Scientist: The surface this nanobody covers is a mostly helical patch on 7,8-dihydroneopterin aldolase from Propionibacterium. The target sequence is: MAVAPESGFVVVRLSGISAIGHHGVLAHEKTNGQPFVVDISMLVAEPVSDELSQTVDYSKAARVAAGIIESAPVNLIETLAGRIAEACLGLSRVREVEVTVHKPHAPIEFRFDDVSATVHRRAS

The starting nanobody is: EVQLVESGGGLVQAGGSLRLSCVASGIDDRLIFMAWYRQPPGNERDWVATIVVGIANYADSVKGRFTVSRDNAKNTLYLQMNSLEPEDTATYYCWDKVNQIWGQGTLVTVSS

Here is the predicted structure of the unmutated complex.
């Protein structure tokens, strides 16, 4: 399920992209917001030279993830992860992507460390 | 070099319609996270609409009258403006959040 390296390819990973979002089904989640954390793994062709043009711009991936977290609310973190994954596939050179969205402050009436959803997408 | 070029502005009577275009060039990416802003004469630049992965959101002042869309095959962002009011008079700018680039703007004048 996880994005894994293949011969001739490399995985570029961003971990811990954090922003405040208003996602969730409860009214106070949509009004008050909470932190969400995103991890992204992107499969790209191995660079044939040591040049920025030969890889994915991970600053763009970070802006995509943070921007989507900060944008209009959705109900499910599965939906949020799917949107971030589809957006990352729009970045140049990205063949596959895996996105995990964490919601550590989810309003659950139990002690827990985290709840998350992971989505995997391939470019057509 | 990455550029955004707006077009389609002009003079229109109140109640009329215009469609603005924003053509992106020099971009390797698809149009992922795009927005329209406007700057009324003598005022600050105001947010109008955002489209992210095909999902649009609008400022309250334009909801129901304006529609943002994109055509990735043409690297073009559109703003369809209907039921125009004199208060919509502004220079309209497109913005690409991913590439952090502004267009140069297109002027829309709505006469009463």
């Amino acid at each position: 399920m996880a994005v894994a390296p293949e011969s001739g390819f490399v995985v570029v990973r961003l971990s811990g992209i954090s922003a405040i979002g208003h996602h969730g089904v409860l009214a106070h989640e949509k009004t008050n917001g909470q932190p969400f954390v995103v991890d992204i793994s992107m499969l790209v062709a191995e660079p044939v030279s040591d040049e920025l043009s030969q890889t994915v711009d991970y600053s763009k991936a970070a802006r995509v993830a943070a921007g989507i977290i900060e944008s209009a609310p959705v109900n499910l973190i599965e939906t949020l992860a799917g949107r971030i994954a589809e957006a990352c596939l729009g970045l140049s050179r990205v063949r596959e992507v895996e996105v995990t969205v964490h919601k550590p402050h989810a309003p659950i009436e139990f002690r827990f460390d985290d709840v998350s959803a992971t989505v995997h997408r391939r470019a057509s | 070099e990455v550029q955004l070029v707006e077009s389609g502005g002009g003079l229109v009577q109140a109640g009329g319609s215009l469609r603005l275009s924003c053509v992106a060039s020099g971009i390797d990416d698809r149009l992922i996270f795009m927005a329209w802003y406007r700057q009324p004469p003598g005022n600050e630049r105001d947010w109008v609409a955002t489209i992210v992965v095909g999902i649009a959101n609008y400022a309250d002042s334009v909801k129901g009258r304006f529609t943002v869309s994109r055509d990735n095959a043409k690297n073009t962002l559109y703003l369809q403006m209907n039921s125009l009011e004199p208060e919509d008079t502004a220079t309209y700018y497109c913005w690409d959040k991913v590439n952090q680039i502004w267009g140069q703007g297109t002027l829309v004048t709505v006469s009463s």

Numbering runs sequentially along each chain, without an antibody scheme. What meets what?

Colleague: CDR1 lies against target K60, G67 and the stretch from A87 to S92. CDR2 covers target I68, R83, E86 and A87, while CDR3 meets K60, R63 and G67. All the structures, and every verdict on binding, are computed rather than measured.

Scientist: Every swap is in the binder, and the parent sequence is the best so far. D29 forms a salt bridge with target K60, rests on L91 and hydrogen-bonds to the S92 backbone. R30 hydrogen-bonds to the target backbone at L89 and G90. Which binds more strongly, D29E+R30Y or the parent sequence?

Colleague: The parent sequence, by prediction. E29 keeps the salt bridge but loses the S92 hydrogen bond, and Y30 only grazes G90. Losing those backbone bonds probably hurts, though either swap could be responsible.

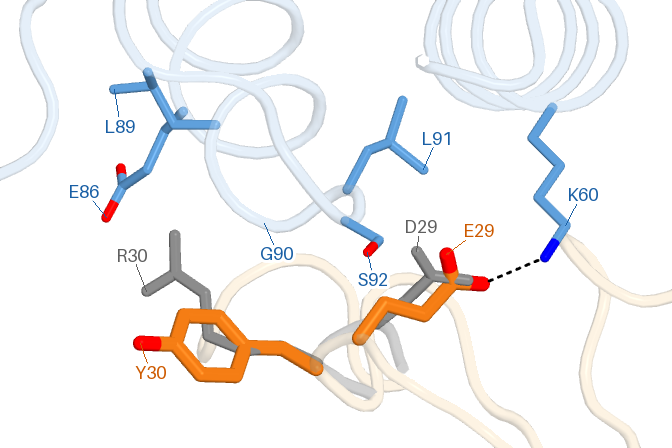
D29E+R30Y near target K60 and L89 to S92, with old side chains gray, new ones orange and target residues blue. In every panel, a dashed line is a polar contact in that particular model; the text goes by what most predictions agree on, which may be fewer bonds.

Scientist: Alongside D29's contacts, binder I32 sits against target A87, G90 and L91. How does D29Q+I32K look?

Colleague: Very poor: predicted binding falls sharply, and no reliable pose emerges. Removing the charge facing K60 and putting a charge on a nonpolar patch are both plausible causes.

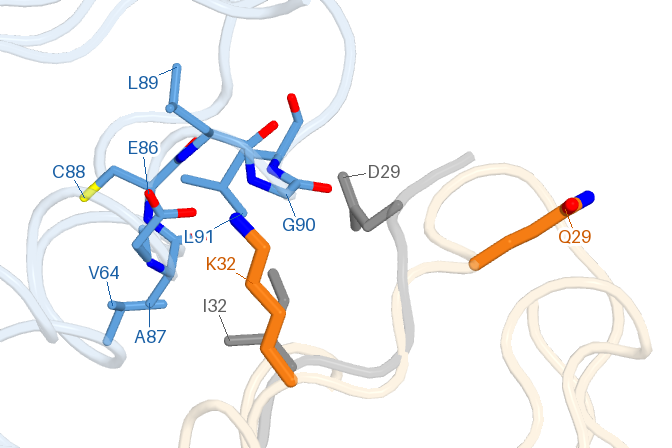
D29Q+I32K laid onto the parent sequence's pose, near target V64, A87, G90 and L91.

Scientist: In CDR3, K97 touches target G67 and N99 hydrogen-bonds to K60. Would K97L+N99G be an upgrade?

Colleague: No, a predicted downgrade. L97 lies against R63, while G99 makes no lasting contact. Binder R30 also stops packing against G90, and Q100 loses its hydrogen bond to R63. The missing bond to K60 may matter, but the swaps aren't separated here.

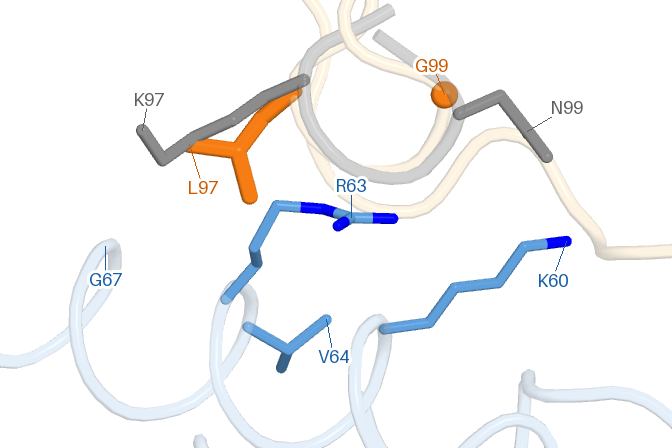
K97L+N99G beside target K60, R63, V64 and G67.

Scientist: R30 holds the target's L89 and G90, and K97 touches G67. How does R30I+K97D rank against the parent sequence?

Colleague: It is predicted to bind less strongly. I30 keeps the G90 contacts but not the L89 bond. D97 hardly reaches R63, despite their opposite charges, and the Q100 hydrogen bond goes too. The interface seems to lose contacts without replacing them.

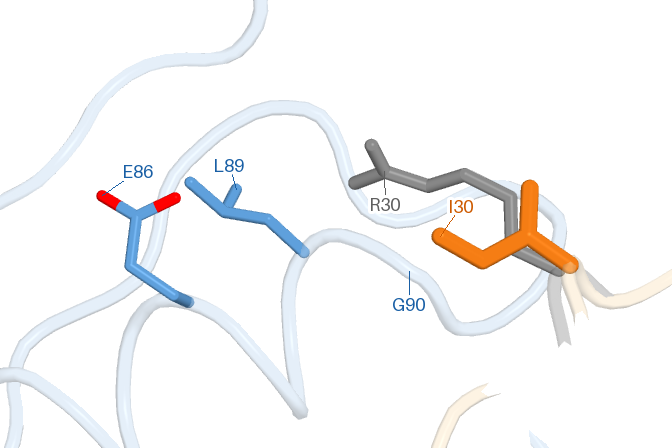
R30I near target E86, L89 and G90.

Scientist: What about D29L+R30I, replacing the neighbors that grip target K60 and the L89 to S92 stretch?

Colleague: Modelled binding deteriorates badly, with no trustworthy pose. Neither new side chain can form a salt bridge or hydrogen bond, which may leave this edge unanchored.

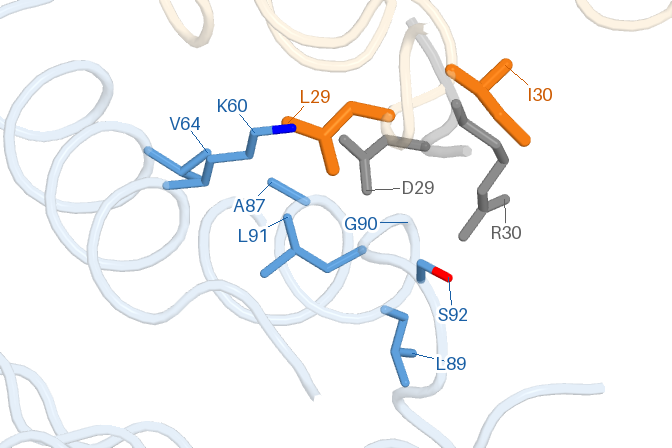
D29L+R30I with target K60, V64 and L89 to S92.

Scientist: Binder V98 leans on target K60, and its backbone hydrogen-bonds to R63. Would V98G improve things?

Colleague: No, it is a large computed downgrade. The backbone bond survives, but the packing on K60 disappears, and D29 settling closer to K60 and S92 doesn't compensate. Valine probably both covers the lysine's hydrocarbon stem and stiffens the loop.

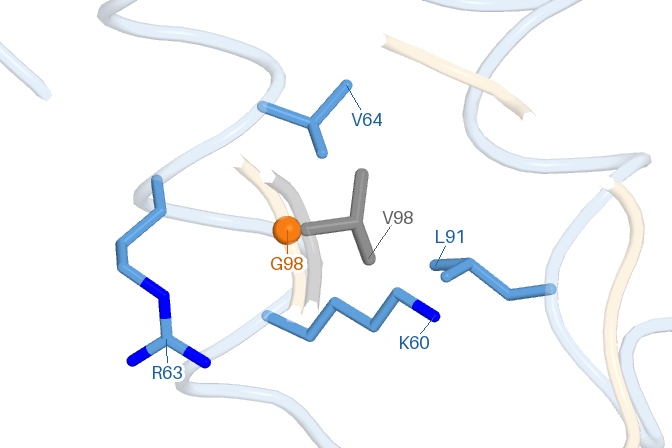
V98G among target K60, R63, V64 and L91.

Scientist: Binder F33 lies on target G67. Which is stronger, F33D or the parent sequence?

Colleague: The predictions favor the parent sequence. D33 scarcely touches G67 and Q100 loses its bond to R63, although I32 and V98 gain contact with target V64. A glycine leaves the helix surface exposed, which likely suits a broad ring better than a short acid.

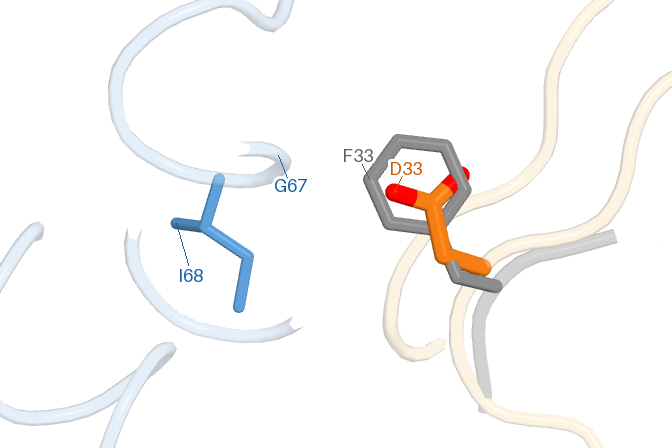
F33D next to target G67 and I68.

Scientist: R30 bonds to the target backbone at L89 and G90, while N57 in CDR2 just brushes A72. How does R30K+N57T look?

Colleague: Promising: predicted binding improves, and this becomes the parent sequence. K30 keeps the G90 packing and backbone bond but gives up L89, and T57 still only brushes A72. The contacts don't explain the gain, and neither swap can take the credit alone.

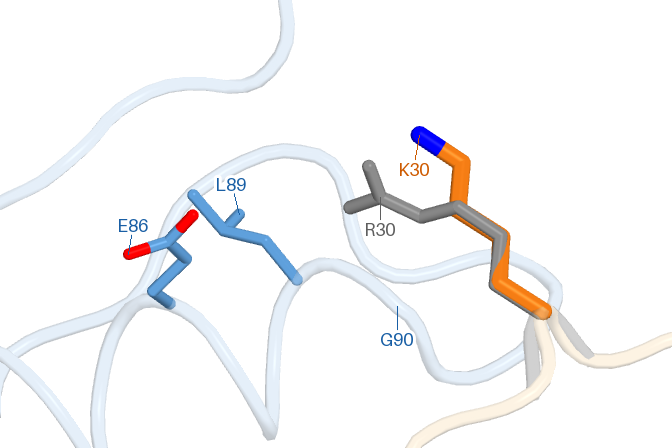
R30K near target E86, L89 and G90.

Scientist: D29 still meets target K60, L91 and S92. Is D29F an upgrade on this new parent sequence?

Colleague: No, expected binding drops steeply, and the pose is uncertain. This swap stands alone, so position 29 matters in its own right. A bulky ring presumably cannot replace the acid's polar interactions.

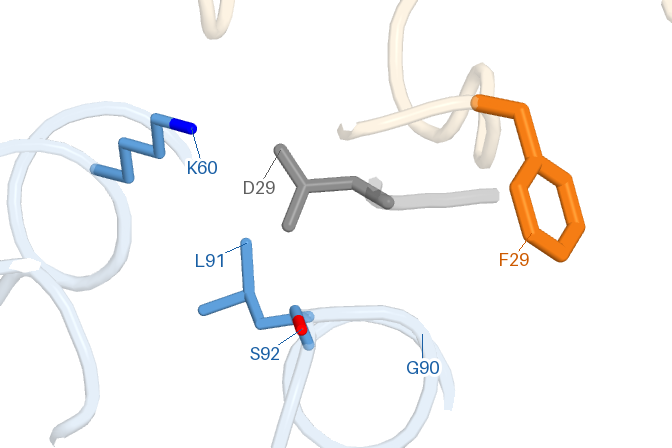
D29F laid onto the parent sequence's pose, near target K60, G90, L91 and S92.

Scientist: Take K97, which touches target G67. How does K97L alone rank?

Colleague: It appears stronger in the prediction, so it joins R30K+N57T in the parent sequence. L97 packs against R63 and hydrogen-bonds to it through the backbone. Leucine can cover the arginine's stem without bringing a like charge nearby, which may be the benefit. That also casts suspicion on N99G in the earlier pair, though the background differed.

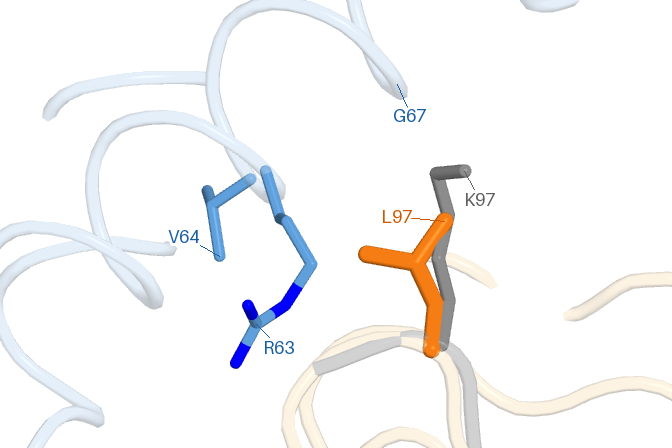
K97L beside target R63, V64 and G67.

Scientist: Binder Q100 now simply rests on target R63. How does Q100E look?

Colleague: Unremarkable, with predicted binding about the same, so Q100 stays. E100 keeps the packing and adds a salt bridge to R63. Perhaps that attraction only repays the cost of pulling the charges away from water.

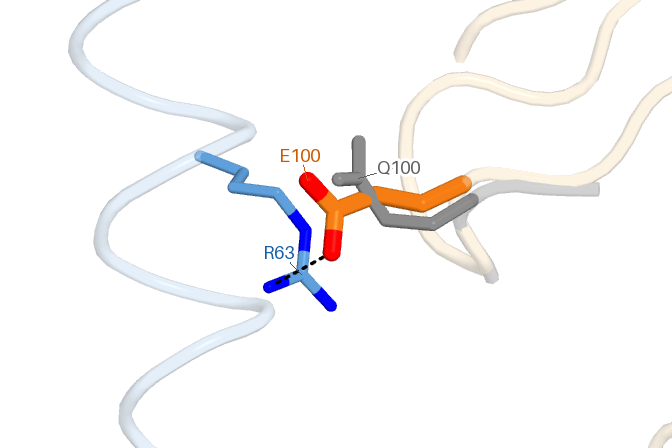
Q100E with target R63.

Scientist: D29 engages target K60, L91 and S92, and L97 holds R63. Suppose we use D29E+L97A. Is that an upgrade?

Colleague: No, a severe predicted downgrade. E29 again keeps the salt bridge but not the S92 bond, although binder D28 picks up a hydrogen bond to S92. A97 barely reaches R63, and F33 loses a contact it has in the parent sequence, with target I68. Glutamate may be too long, alanine too small, or both.

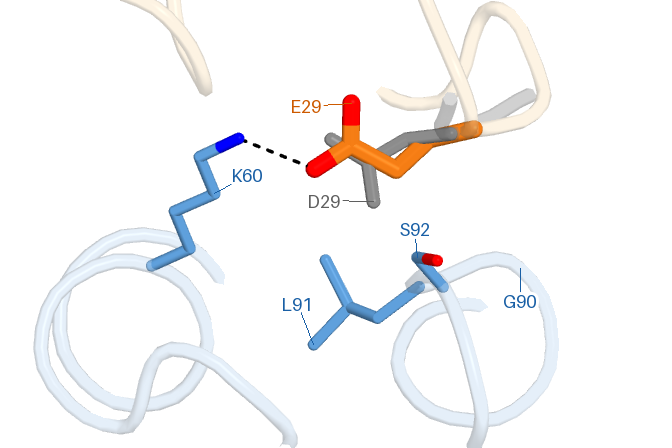
D29E near target K60, G90, L91 and S92.

Scientist: I32 covers target A87, G90 and L91, and Q100 rests on R63. Which binds better, I32Y+Q100W or the parent sequence?

Colleague: The parent sequence, by a wide computed margin. The design has no dependable pose to inspect. Large rings could crowd the interface, but I can't say which one is at fault.

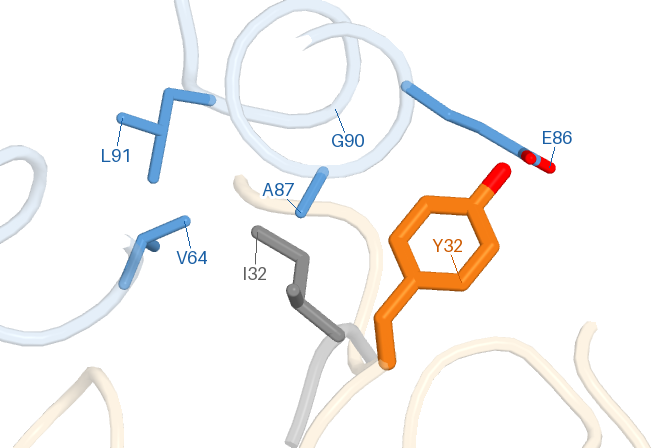
I32Y near target V64, E86, A87, G90 and L91.

Scientist: D29 and N99 both engage target K60, by salt bridge and hydrogen bond respectively. How does D29N+N99A look?

Colleague: Predicted binding is far weaker, and the placement is unreliable. Asparagine keeps aspartate's shape without its charge, and alanine has no polar side chain. K60 would lose both polar partners, a likely reason for the decline.

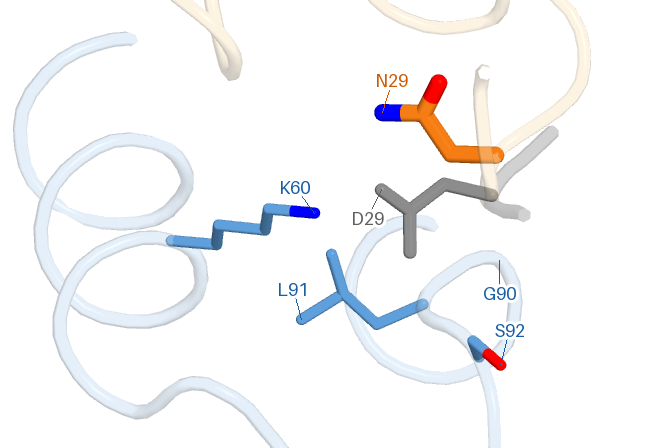
D29N laid onto the parent sequence's pose, near target K60, G90, L91 and S92.

Scientist: K30 packs and backbone-bonds with target G90, while V52 touches I68. Would K30G+V52I be an upgrade?

Colleague: No, modelled binding declines. G30 keeps the backbone bond but loses the packing, and I52 touches I68 much as valine does. A looser CDR1 is a plausible cause, though I52 isn't cleared.

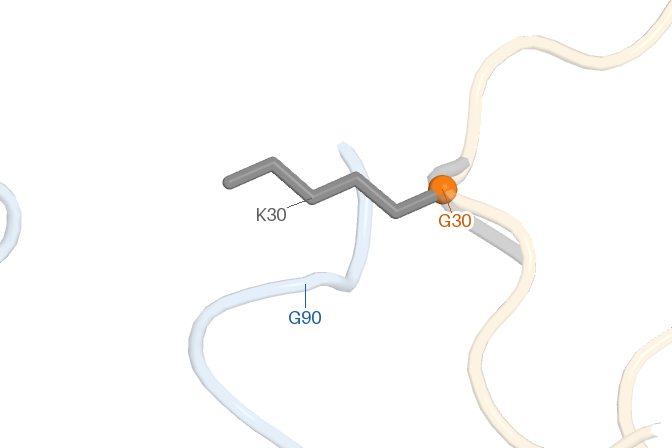
K30G with target G90.

Scientist: Binder I55 lies against target R83. Which is stronger, I55V or the parent sequence?

Colleague: Neither; they look equivalent in the prediction, and I55 stays. V55 still reaches R83, so isoleucine's extra carbon seems to add little.

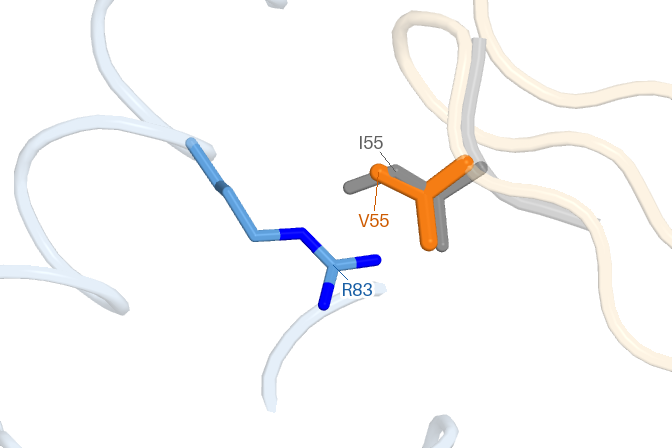
I55V beside target R83.

Scientist: V52 touches target I68, and L97 packs and backbone-bonds with R63. How does V52Y+L97F look?

Colleague: Predicted binding is essentially unchanged, so neither swap is kept. Y52 retains I68, reaches S71 and hydrogen-bonds to the A72 backbone, while binder V53 gains contact with R83. F97 covers R63 and G67 but lacks the backbone bond. There seems to be room for rings, and gains and losses may cancel.

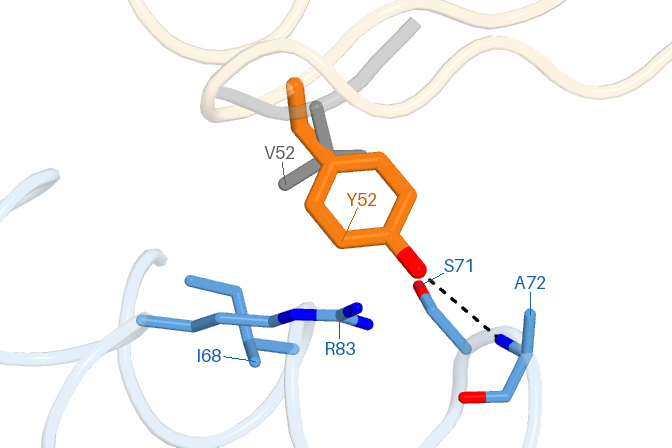
V52Y among target I68, S71, A72 and R83.

Scientist: Back to I32, on target A87, G90 and L91. Is I32L an upgrade?

Colleague: No, it is a large predicted downgrade. L32 touches the same residues, so the contacts don't explain it. Isoleucine branches closer to the backbone, which may matter for the precise fit or the loop's shape.

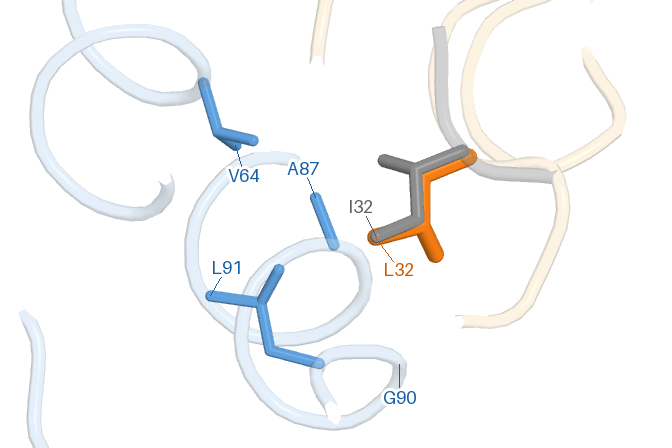
I32L against target V64, A87, G90 and L91.

Scientist: How does D29S rank, given the aspartate's contacts with target K60, L91 and S92?

Colleague: The parent sequence is predicted to bind far more strongly. S29 holds no stable contact, and neighboring K30 loses both its bond and its packing with G90. T57 settles against A72, without rescuing the design. The aspartate appears to help position this whole stretch of CDR1.

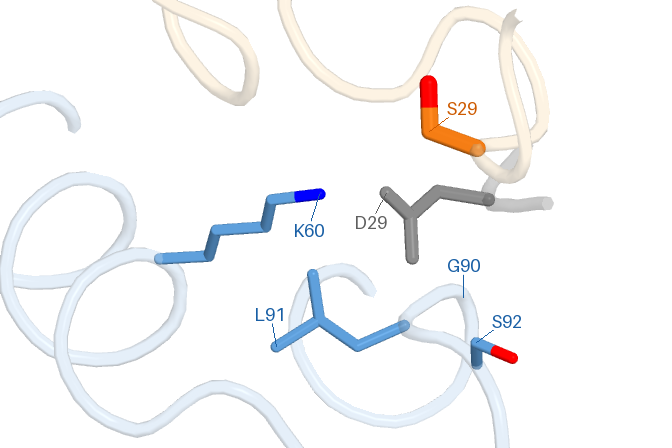
D29S near target K60, G90, L91 and S92.

Scientist: Which design comes out best overall?

Colleague: The one carrying R30K+N57T+K97L. It is predicted to bind better than the start, with moderate confidence in its interface. Its sequence is: EVQLVESGGGLVQAGGSLRLSCVASGIDDKLIFMAWYRQPPGNERDWVATIVVGIATYADSVKGRFTVSRDNAKNTLYLQMNSLEPEDTATYYCWDLVNQIWGQGTLVTVSS

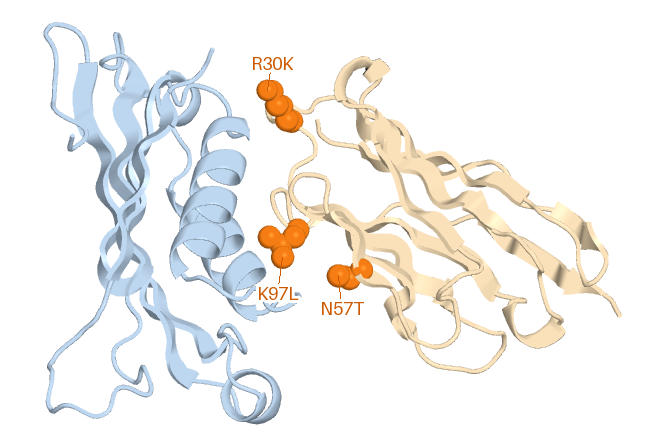
The whole final complex, with the target pale blue, the binder pale orange and side chains that differ from the start as orange spheres.

Scientist: So what does this target want from a binder?

Colleague: The predictions favor aspartate at binder position 29, reaching target K60 and the S92 backbone, and isoleucine at 32 over A87, G90 and L91. Every design changing either fares worse. They also favor V98 against K60, F33 over G67 and I68, and a sizable nonpolar residue such as leucine at 97 against R63. Lysine suits position 30 beside G90, and N99 seems worth keeping for K60, though both rest on paired swaps.

Positions 55 and 100 accept conservative changes, and 52 may accept a ring. Avoid glycine at 98, an acid at 33, and even close substitutes at 29 and 32. Here an added salt bridge or extra contacts need not improve predicted binding.